# Designing an antibody Fv against SUMO

The target is small ubiquitin-related modifier (SUMO): VSICLFQEGVKTENDHINLKVAGQDGSVVQFKIKRHTPLSKLMKAYCERQGLSIRQIRFRFDGQPINETDTPAQLEMEDEDTIDVFQQQTGAPGSFLC

The starting Fv, numbered sequentially along each chain: VH: DVQLQESGPSLVKPSQTLSLTCSVTGDSVTNIDLSWIRKFPGNRLEYMGYVSPTGRTRYNPSLKSRISITRDTSKNQYYLDLNSVTTEDTATYYCANRNLDYWGQGTLVTVSA VL: DIVLTQSPATLSVTPGNSVSLSCRASQSISYRLHWYQQKSHESPRLLIKAASQRVSGIPSRFSGSGSGTDFTLSINSVETEDFGMYFCQQDYEGPWTFGGGTKLEIK

Predicted complex (target, then binder):
Amino acid sequence: VSICLFQEGVKTENDHINLKVAGQDGSVVQFKIKRHTPLSKLMKAYCERQGLSIRQIRFRFDGQPINETDTPAQLEMEDEDTIDVFQQQTGAPGSFLC
Amino acid sequence: DVQLQESGPSLVKPSQTLSLTCSVTGDSVTNIDLSWIRKFPGNRLEYMGYVSPTGRTRYNPSLKSRISITRDTSKNQYYLDLNSVTTEDTATYYCANRNLDYWGQGTLVTVSA
Amino acid sequence: DIVLTQSPATLSVTPGNSVSLSCRASQSISYRLHWYQQKSHESPRLLIKAASQRVSGIPSRFSGSGSGTDFTLSINSVETEDFGMYFCQQDYEGPWTFGGGTKLEIK
């Protein structure tokens, strides 16, 4: 199932992409997001859907934590790229908390 | 904590390959990303490209056919190779992280016959 | 490519006075505009990120404003250590680009 993070009717131009969020359990949730929308919107939607708390997970793309203001365009993400979700380790949280 | 240091030749002849090293201390190349940026005479800055912790590269399209950014995890180093240089490639070359909030000292490379 | 146009190219100021440096983008880049200082023989130093967010350790006399296409770096009461080059940079869309710079020099 793909979750759209913007109003329906988006053109087929380069203003949106499809991203996968992969959990450690092998689960995948798909999101459709505009290229200039902060990924924090995606991360919040994922946490809400999964019922996760602030202390449980962190998000990484291409081996790096995703910062609150990062966008798909800024990170040069491509269609069908994957964001990885990990259990939060002891200590300070990563770049984004639920 | 992370420190970056550029090194390499200060003089390269036209048509040769410019090869530079960025040495990293304070973290592993497998945990951080790295960008190369250059500053031309006259103070124009150009973002050249980066390599991610997983090895994914992104290059400025203006350099795409000539640039290669690589790394050696055993030496904890990144490399820049720029092929077929001309005098227009004379610049100070910097390595920096993806967010450009920490930079090496820079190394001047002159391309001259 | 997104072109960033900085003005003026050179700005002469007496220490103690305040200045504003302009950066204009060729298209809207939202708030994805960052400011750097580069003094002689040094590497660039990030001052302001995301148009207005001062980086830790940067003096409060530096501030940034703007969004969209027009951005301003303000320096209140310029100090002698502030002289040098100032660059704006966008990361709204690749390839990331820099402005041509403003040289801040003593009057």

Every structure and outcome here comes from computer prediction, and none is measured.

## Candidate 1

We begin with heavy I32P/heavy R56Y/light D91Q, which the calculation disfavors. In the parent sequence, heavy I32 grazes target Q64, light D91 rests against target Q74, and heavy R56 forms salt bridges with target D62 and D81. The candidate has no reliable predicted placement. Tyrosine cannot replace that positive charge, a plausible cost, although any of these mutations could contribute.

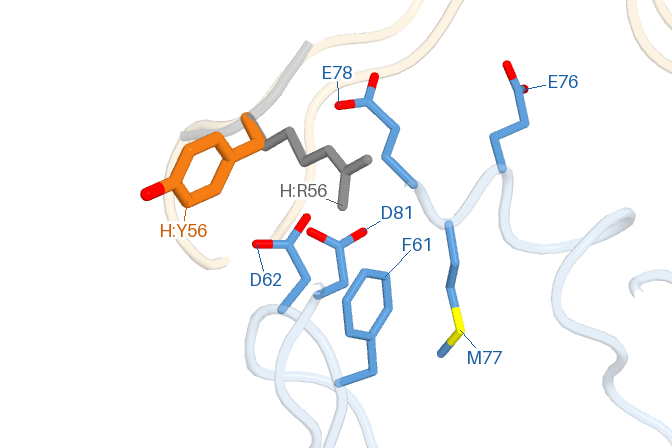
Heavy R56Y, laid onto the parent pose near target D62 and D81, with the old side chain gray, the new one orange and target residues blue. Here and below, any dashes link polar atoms that lie close in one sampled model; only those that persist from model to model count as bonds in the text.

## Candidate 2

Next, heavy P53Y/light R32H/light E93N is disfavored, and its docking is uncertain. Heavy P53 sits against target G63 and Q64. Light R32 hydrogen-bonds to the backbone of target T69, while light E93 pairs with target R35. We are adding bulk and removing charges together, so we cannot separate the causes.

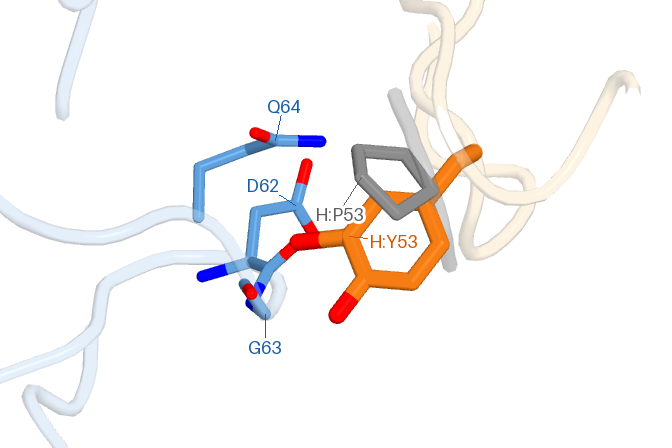
Heavy P53Y beside target D62, G63 and Q64.

## Candidate 3

The calculation disfavors the single mutation light G94H. This CDR-L3 glycine has no consistent target contact, and with histidine the complex cannot be placed reliably. No lost side-chain interaction explains the result. The starting design remains our parent sequence.

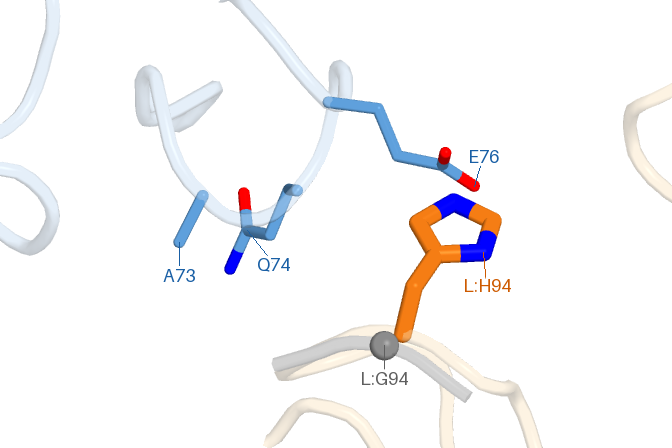
Light G94H near target A73, Q74 and E76.

## Candidate 4

Heavy R56H/R58H also comes out disfavored, with no dependable pose. These CDR-H2 arginines face an acidic patch: heavy R56 pairs with target D62 and D81, and heavy R58 with target E78. Histidine is shorter and mostly neutral, so it probably cannot maintain those salt bridges.

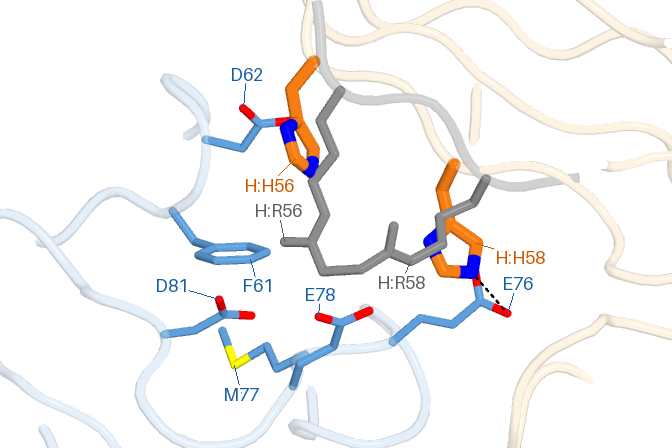
Heavy R56H/R58H facing target D62, E76, E78 and D81.

## Candidate 5

Heavy D33T, in CDR-H1, is favored by the calculation and gives us a new parent sequence. Aspartate only brushes target Q64, whereas threonine settles against it. A small, neutral side chain with a methyl group may fit better here. The gain comes even though heavy R98 leaves target L75 and light E93 loses its hydrogen bond to target H36.

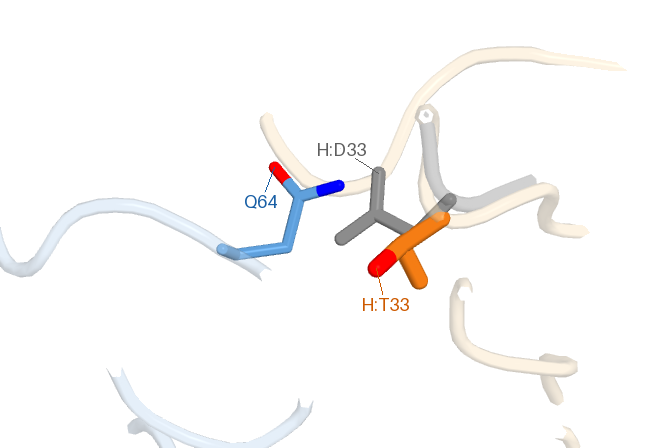
Heavy D33T beside target Q64.

## Candidate 6

With heavy T33N/light Y92T, the calculation turns strongly against the design and finds no trustworthy pose. The parent has heavy T33 against target Q64 and light Y92 against target H36. Losing the threonine methyl, the aromatic ring or both could be responsible.

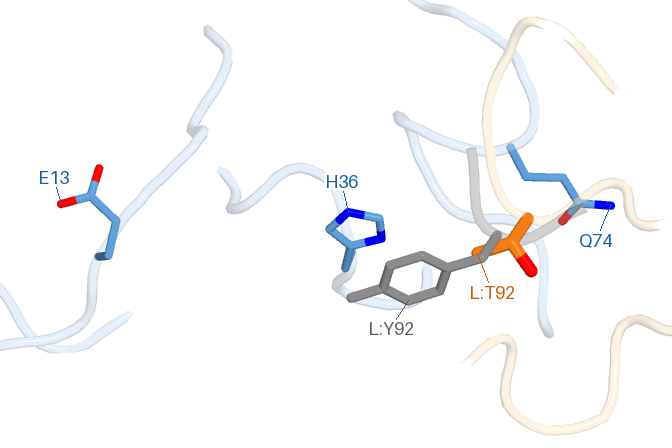
Light Y92T near target E13, H36 and Q74.

## Candidate 7

We return to light G94H, and this time it is favored and carried forward. Glycine only skims target A73 and E76. Histidine lies against target E76 and hydrogen-bonds to it and to the backbone of target Q74. Other hydrogen bonds appear too: heavy Y50 to target E76, light D91 to target Q74, and light E93 to target H36.

Notice that only heavy D33T separates this from candidate 3. Perhaps it shifts the docking enough for histidine to find its partners. A mutation's effect can depend on the other chain.

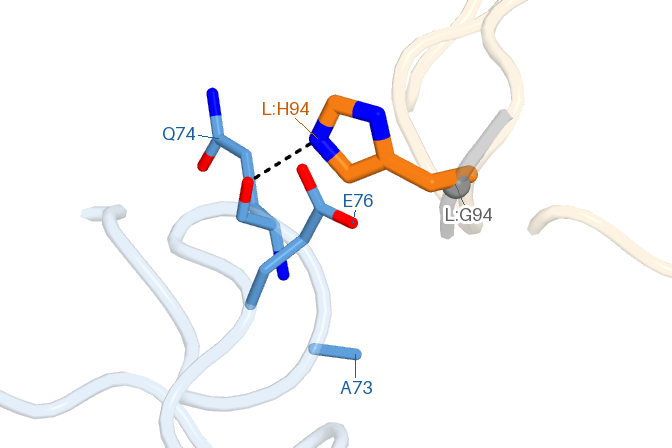
Light G94H with target A73, Q74 and E76.

## Candidate 8

Light D91N is strongly disfavored, leaving the docking unresolved. The parent's aspartate touches and hydrogen-bonds to target Q74. Asparagine is nearly the same size, but trades a charged oxygen acceptor for a donor group, which may upset that pairing.

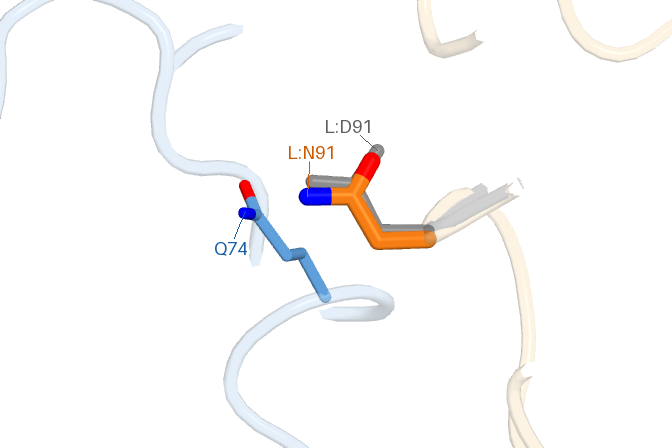
Light D91N laid onto the parent pose at target Q74.

## Candidate 9

The calculation heavily disfavors heavy S52H/light W96Y and offers no reliable arrangement. Heavy S52 hydrogen-bonds to target D62, while light W96 only grazes target Q74. Histidine may crowd a space suited to a small hydroxyl, but this pair cannot establish that.

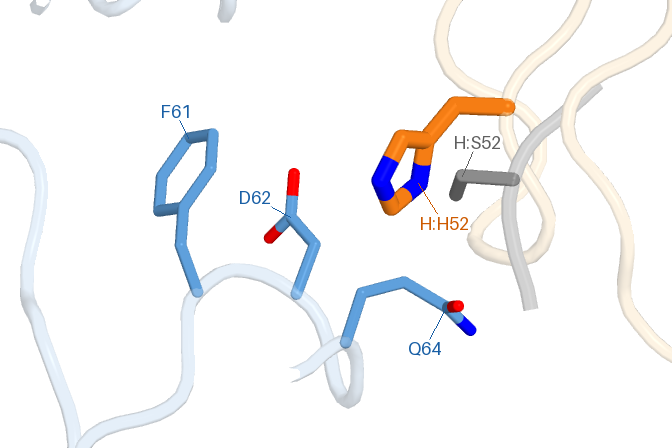
Heavy S52H near target F61, D62 and Q64.

## Candidate 10

Heavy R58N, on its own, is sharply disfavored, and the pose becomes uncertain. Arginine lies along target E76 and forms a salt bridge with target E78. Asparagine, like the histidine we saw earlier, lacks its reach and full charge, suggesting that these properties matter here.

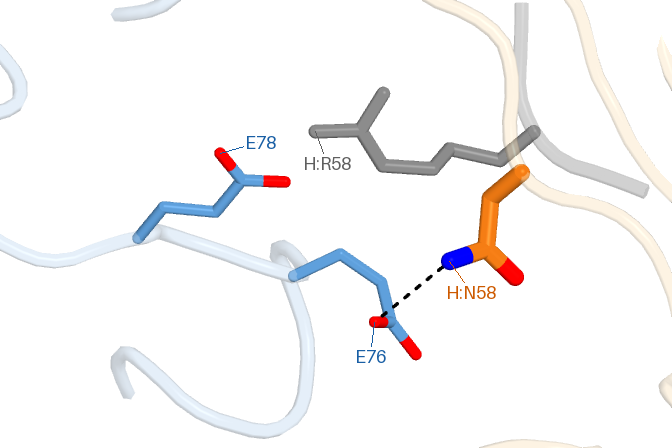
Heavy R58N facing target E76 and E78.

## Candidate 11

Now take heavy R56D/light R32I: strongly disfavored, with no credible docking. Heavy R56 pairs with target D81 and lies against target D62, so aspartate would probably be repelled. Isoleucine cannot reproduce the hydrogen bonds from light R32 to target Q74 and the T69 backbone. Either loss could matter.

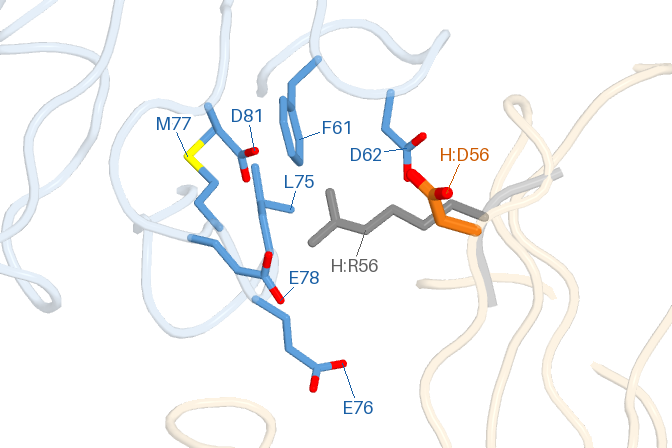
Heavy R56D laid onto the parent pose near target D62, E78 and D81.

## Candidate 12

Heavy N31D/light W96Y is favored and becomes the parent sequence. Neither residue at heavy 31 keeps a lasting target contact, and both rings at light 96 merely brush target Q74. Light H94 moves against target Q74 but loses its hydrogen bond to target E76. These contacts do not clearly explain the gain. Since light W96Y is tolerated here, heavy S52H becomes the likelier problem in candidate 9.

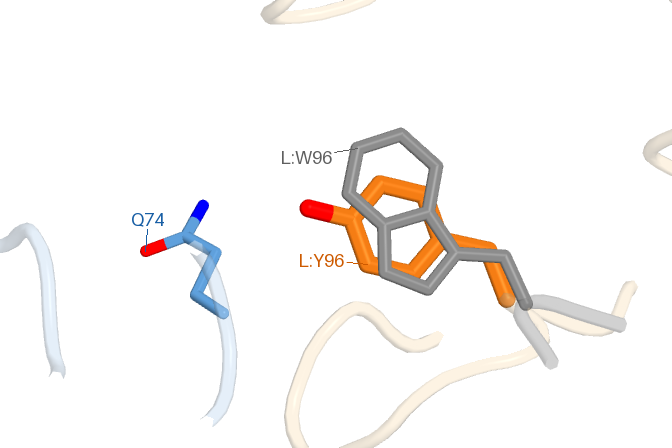
Light W96Y beside target Q74.

## Candidate 13

The calculation favors light S30E/R32K/Y96I, so we carry all three forward. Light E30 just reaches target H36, where serine had no stable contact. Light K32 preserves arginine's hydrogen bonds to target Q74 and the T69 backbone, and also nestles against that glutamine. Light I96 gives up tyrosine's faint contact.

Meanwhile, heavy R58 gains a hydrogen bond to the target E76 backbone, and the light D91 backbone gains one to target Q74. The fit around that glutamine may be closer, but no single mutation can take the credit.

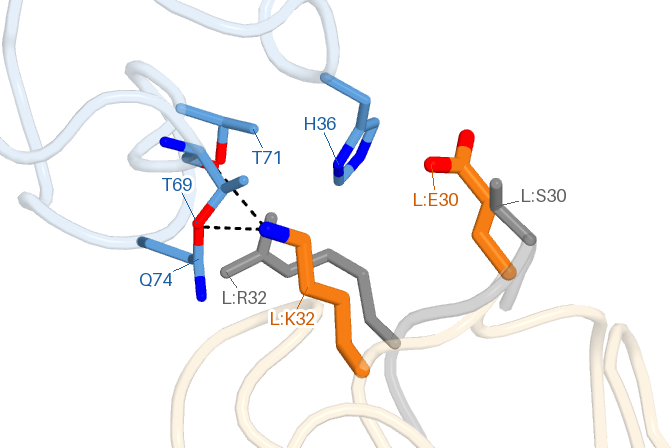
Light S30E/R32K near target H36, T69 and Q74.

## Candidate 14

Light D91N/E93D/I96Y is disfavored by the calculation. Light N91 keeps its backbone hydrogen bond to target Q74 but loses the side-chain one. The shorter light D93 still pairs with target R35, yet touches target H36 without hydrogen-bonding to it. Light Y96 adds a bond to the target Q74 backbone, apparently too little to compensate.

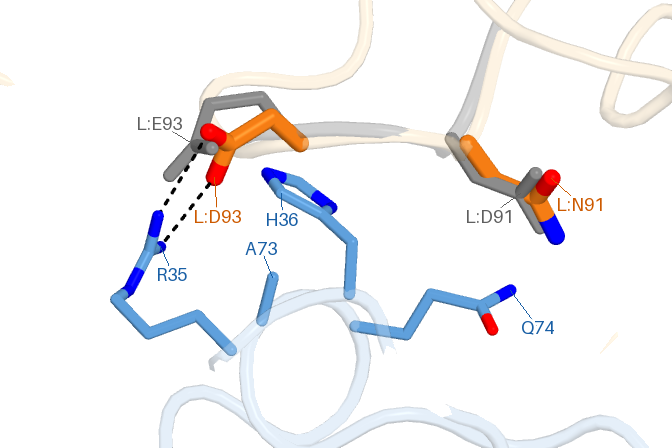
Light D91N/E93D near target R35, H36 and Q74.

## Candidate 15

For light Q53E/E93D/I96Y, the verdict is again disfavored. Light 53, in CDR-L2, has no persistent target contact before or after. Light D93 and Y96 behave as they just did, while light H94 loses its contact and backbone hydrogen bond with target Q74. The shared mutations fall under suspicion, though neither is isolated.

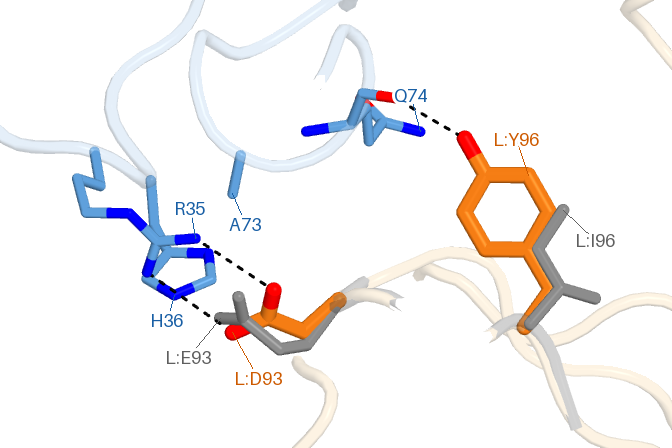
Light E93D/I96Y near target R35, H36 and Q74.

## Candidate 16

Heavy P53F is strongly disfavored. Proline sits against target G63 and Q64, whereas phenylalanine shifts to target D62 and G63. Some contacts appear, including a hydrogen bond from light Y92 to target H36. However, heavy Y50 loses its bond to target E76, and heavy R98 loses both its salt bridge with target D70 and its bond to the P65 backbone. The bulky ring probably displaces the heavy chain, consistent with the earlier candidate carrying tyrosine here.

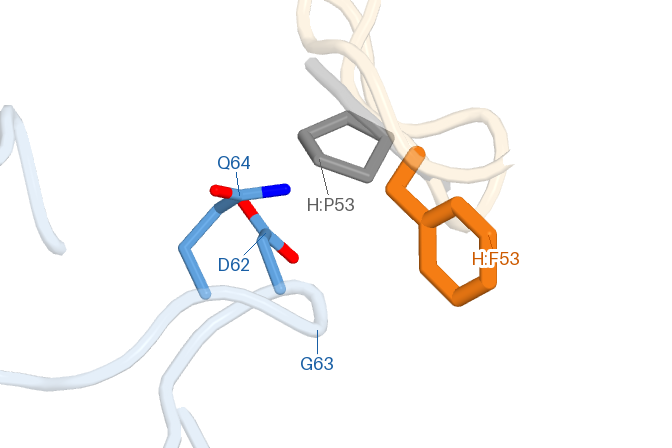
Heavy P53F beside target D62, G63 and Q64.

## What this target wants

Candidate 13 is the best overall, carrying heavy N31D/D33T and light S30E/R32K/G94H/W96I. The calculation favors it greatly over the start and models its interface confidently.

Its sequence is: VH: DVQLQESGPSLVKPSQTLSLTCSVTGDSVTDITLSWIRKFPGNRLEYMGYVSPTGRTRYNPSLKSRISITRDTSKNQYYLDLNSVTTEDTATYYCANRNLDYWGQGTLVTVSA VL: DIVLTQSPATLSVTPGNSVSLSCRASQSIEYKLHWYQQKSHESPRLLIKAASQRVSGIPSRFSGSGSGTDFTLSINSVETEDFGMYFCQQDYEHPITFGGGTKLEIK

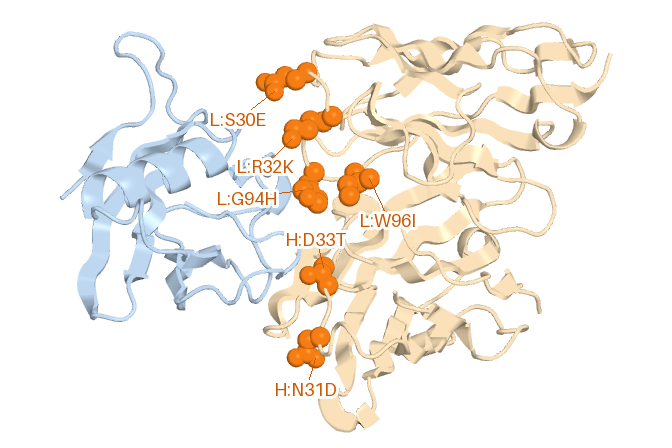
The final complex, with the target pale blue, the binder pale orange and side chains that differ from the start as orange spheres.

On the heavy chain, the predictions favor long, positive side chains facing target acids: heavy R56 at D81, heavy R58 at E78, and heavy R98 at D70. The small hydroxyls of heavy S52 and T54 serve target D62, and heavy Y50 bonds to target E76. Compact heavy P53 and T33 suit the region around target Q64.

On the light chain, they favor polar partners around target Q74: a long donor at light 32, aspartate at light 91, and histidine at light 94, provided heavy T33 is present. Light E93 reaches target R35 and H36, with the ring of light Y92 alongside that histidine.

The predictions argue against shortening or neutralizing the CDR-H2 arginines, placing bulky rings at heavy 53 and probably 52, and removing the charge at light 91. Shortening light E93 is also suspect, though it is only ever tried alongside other mutations.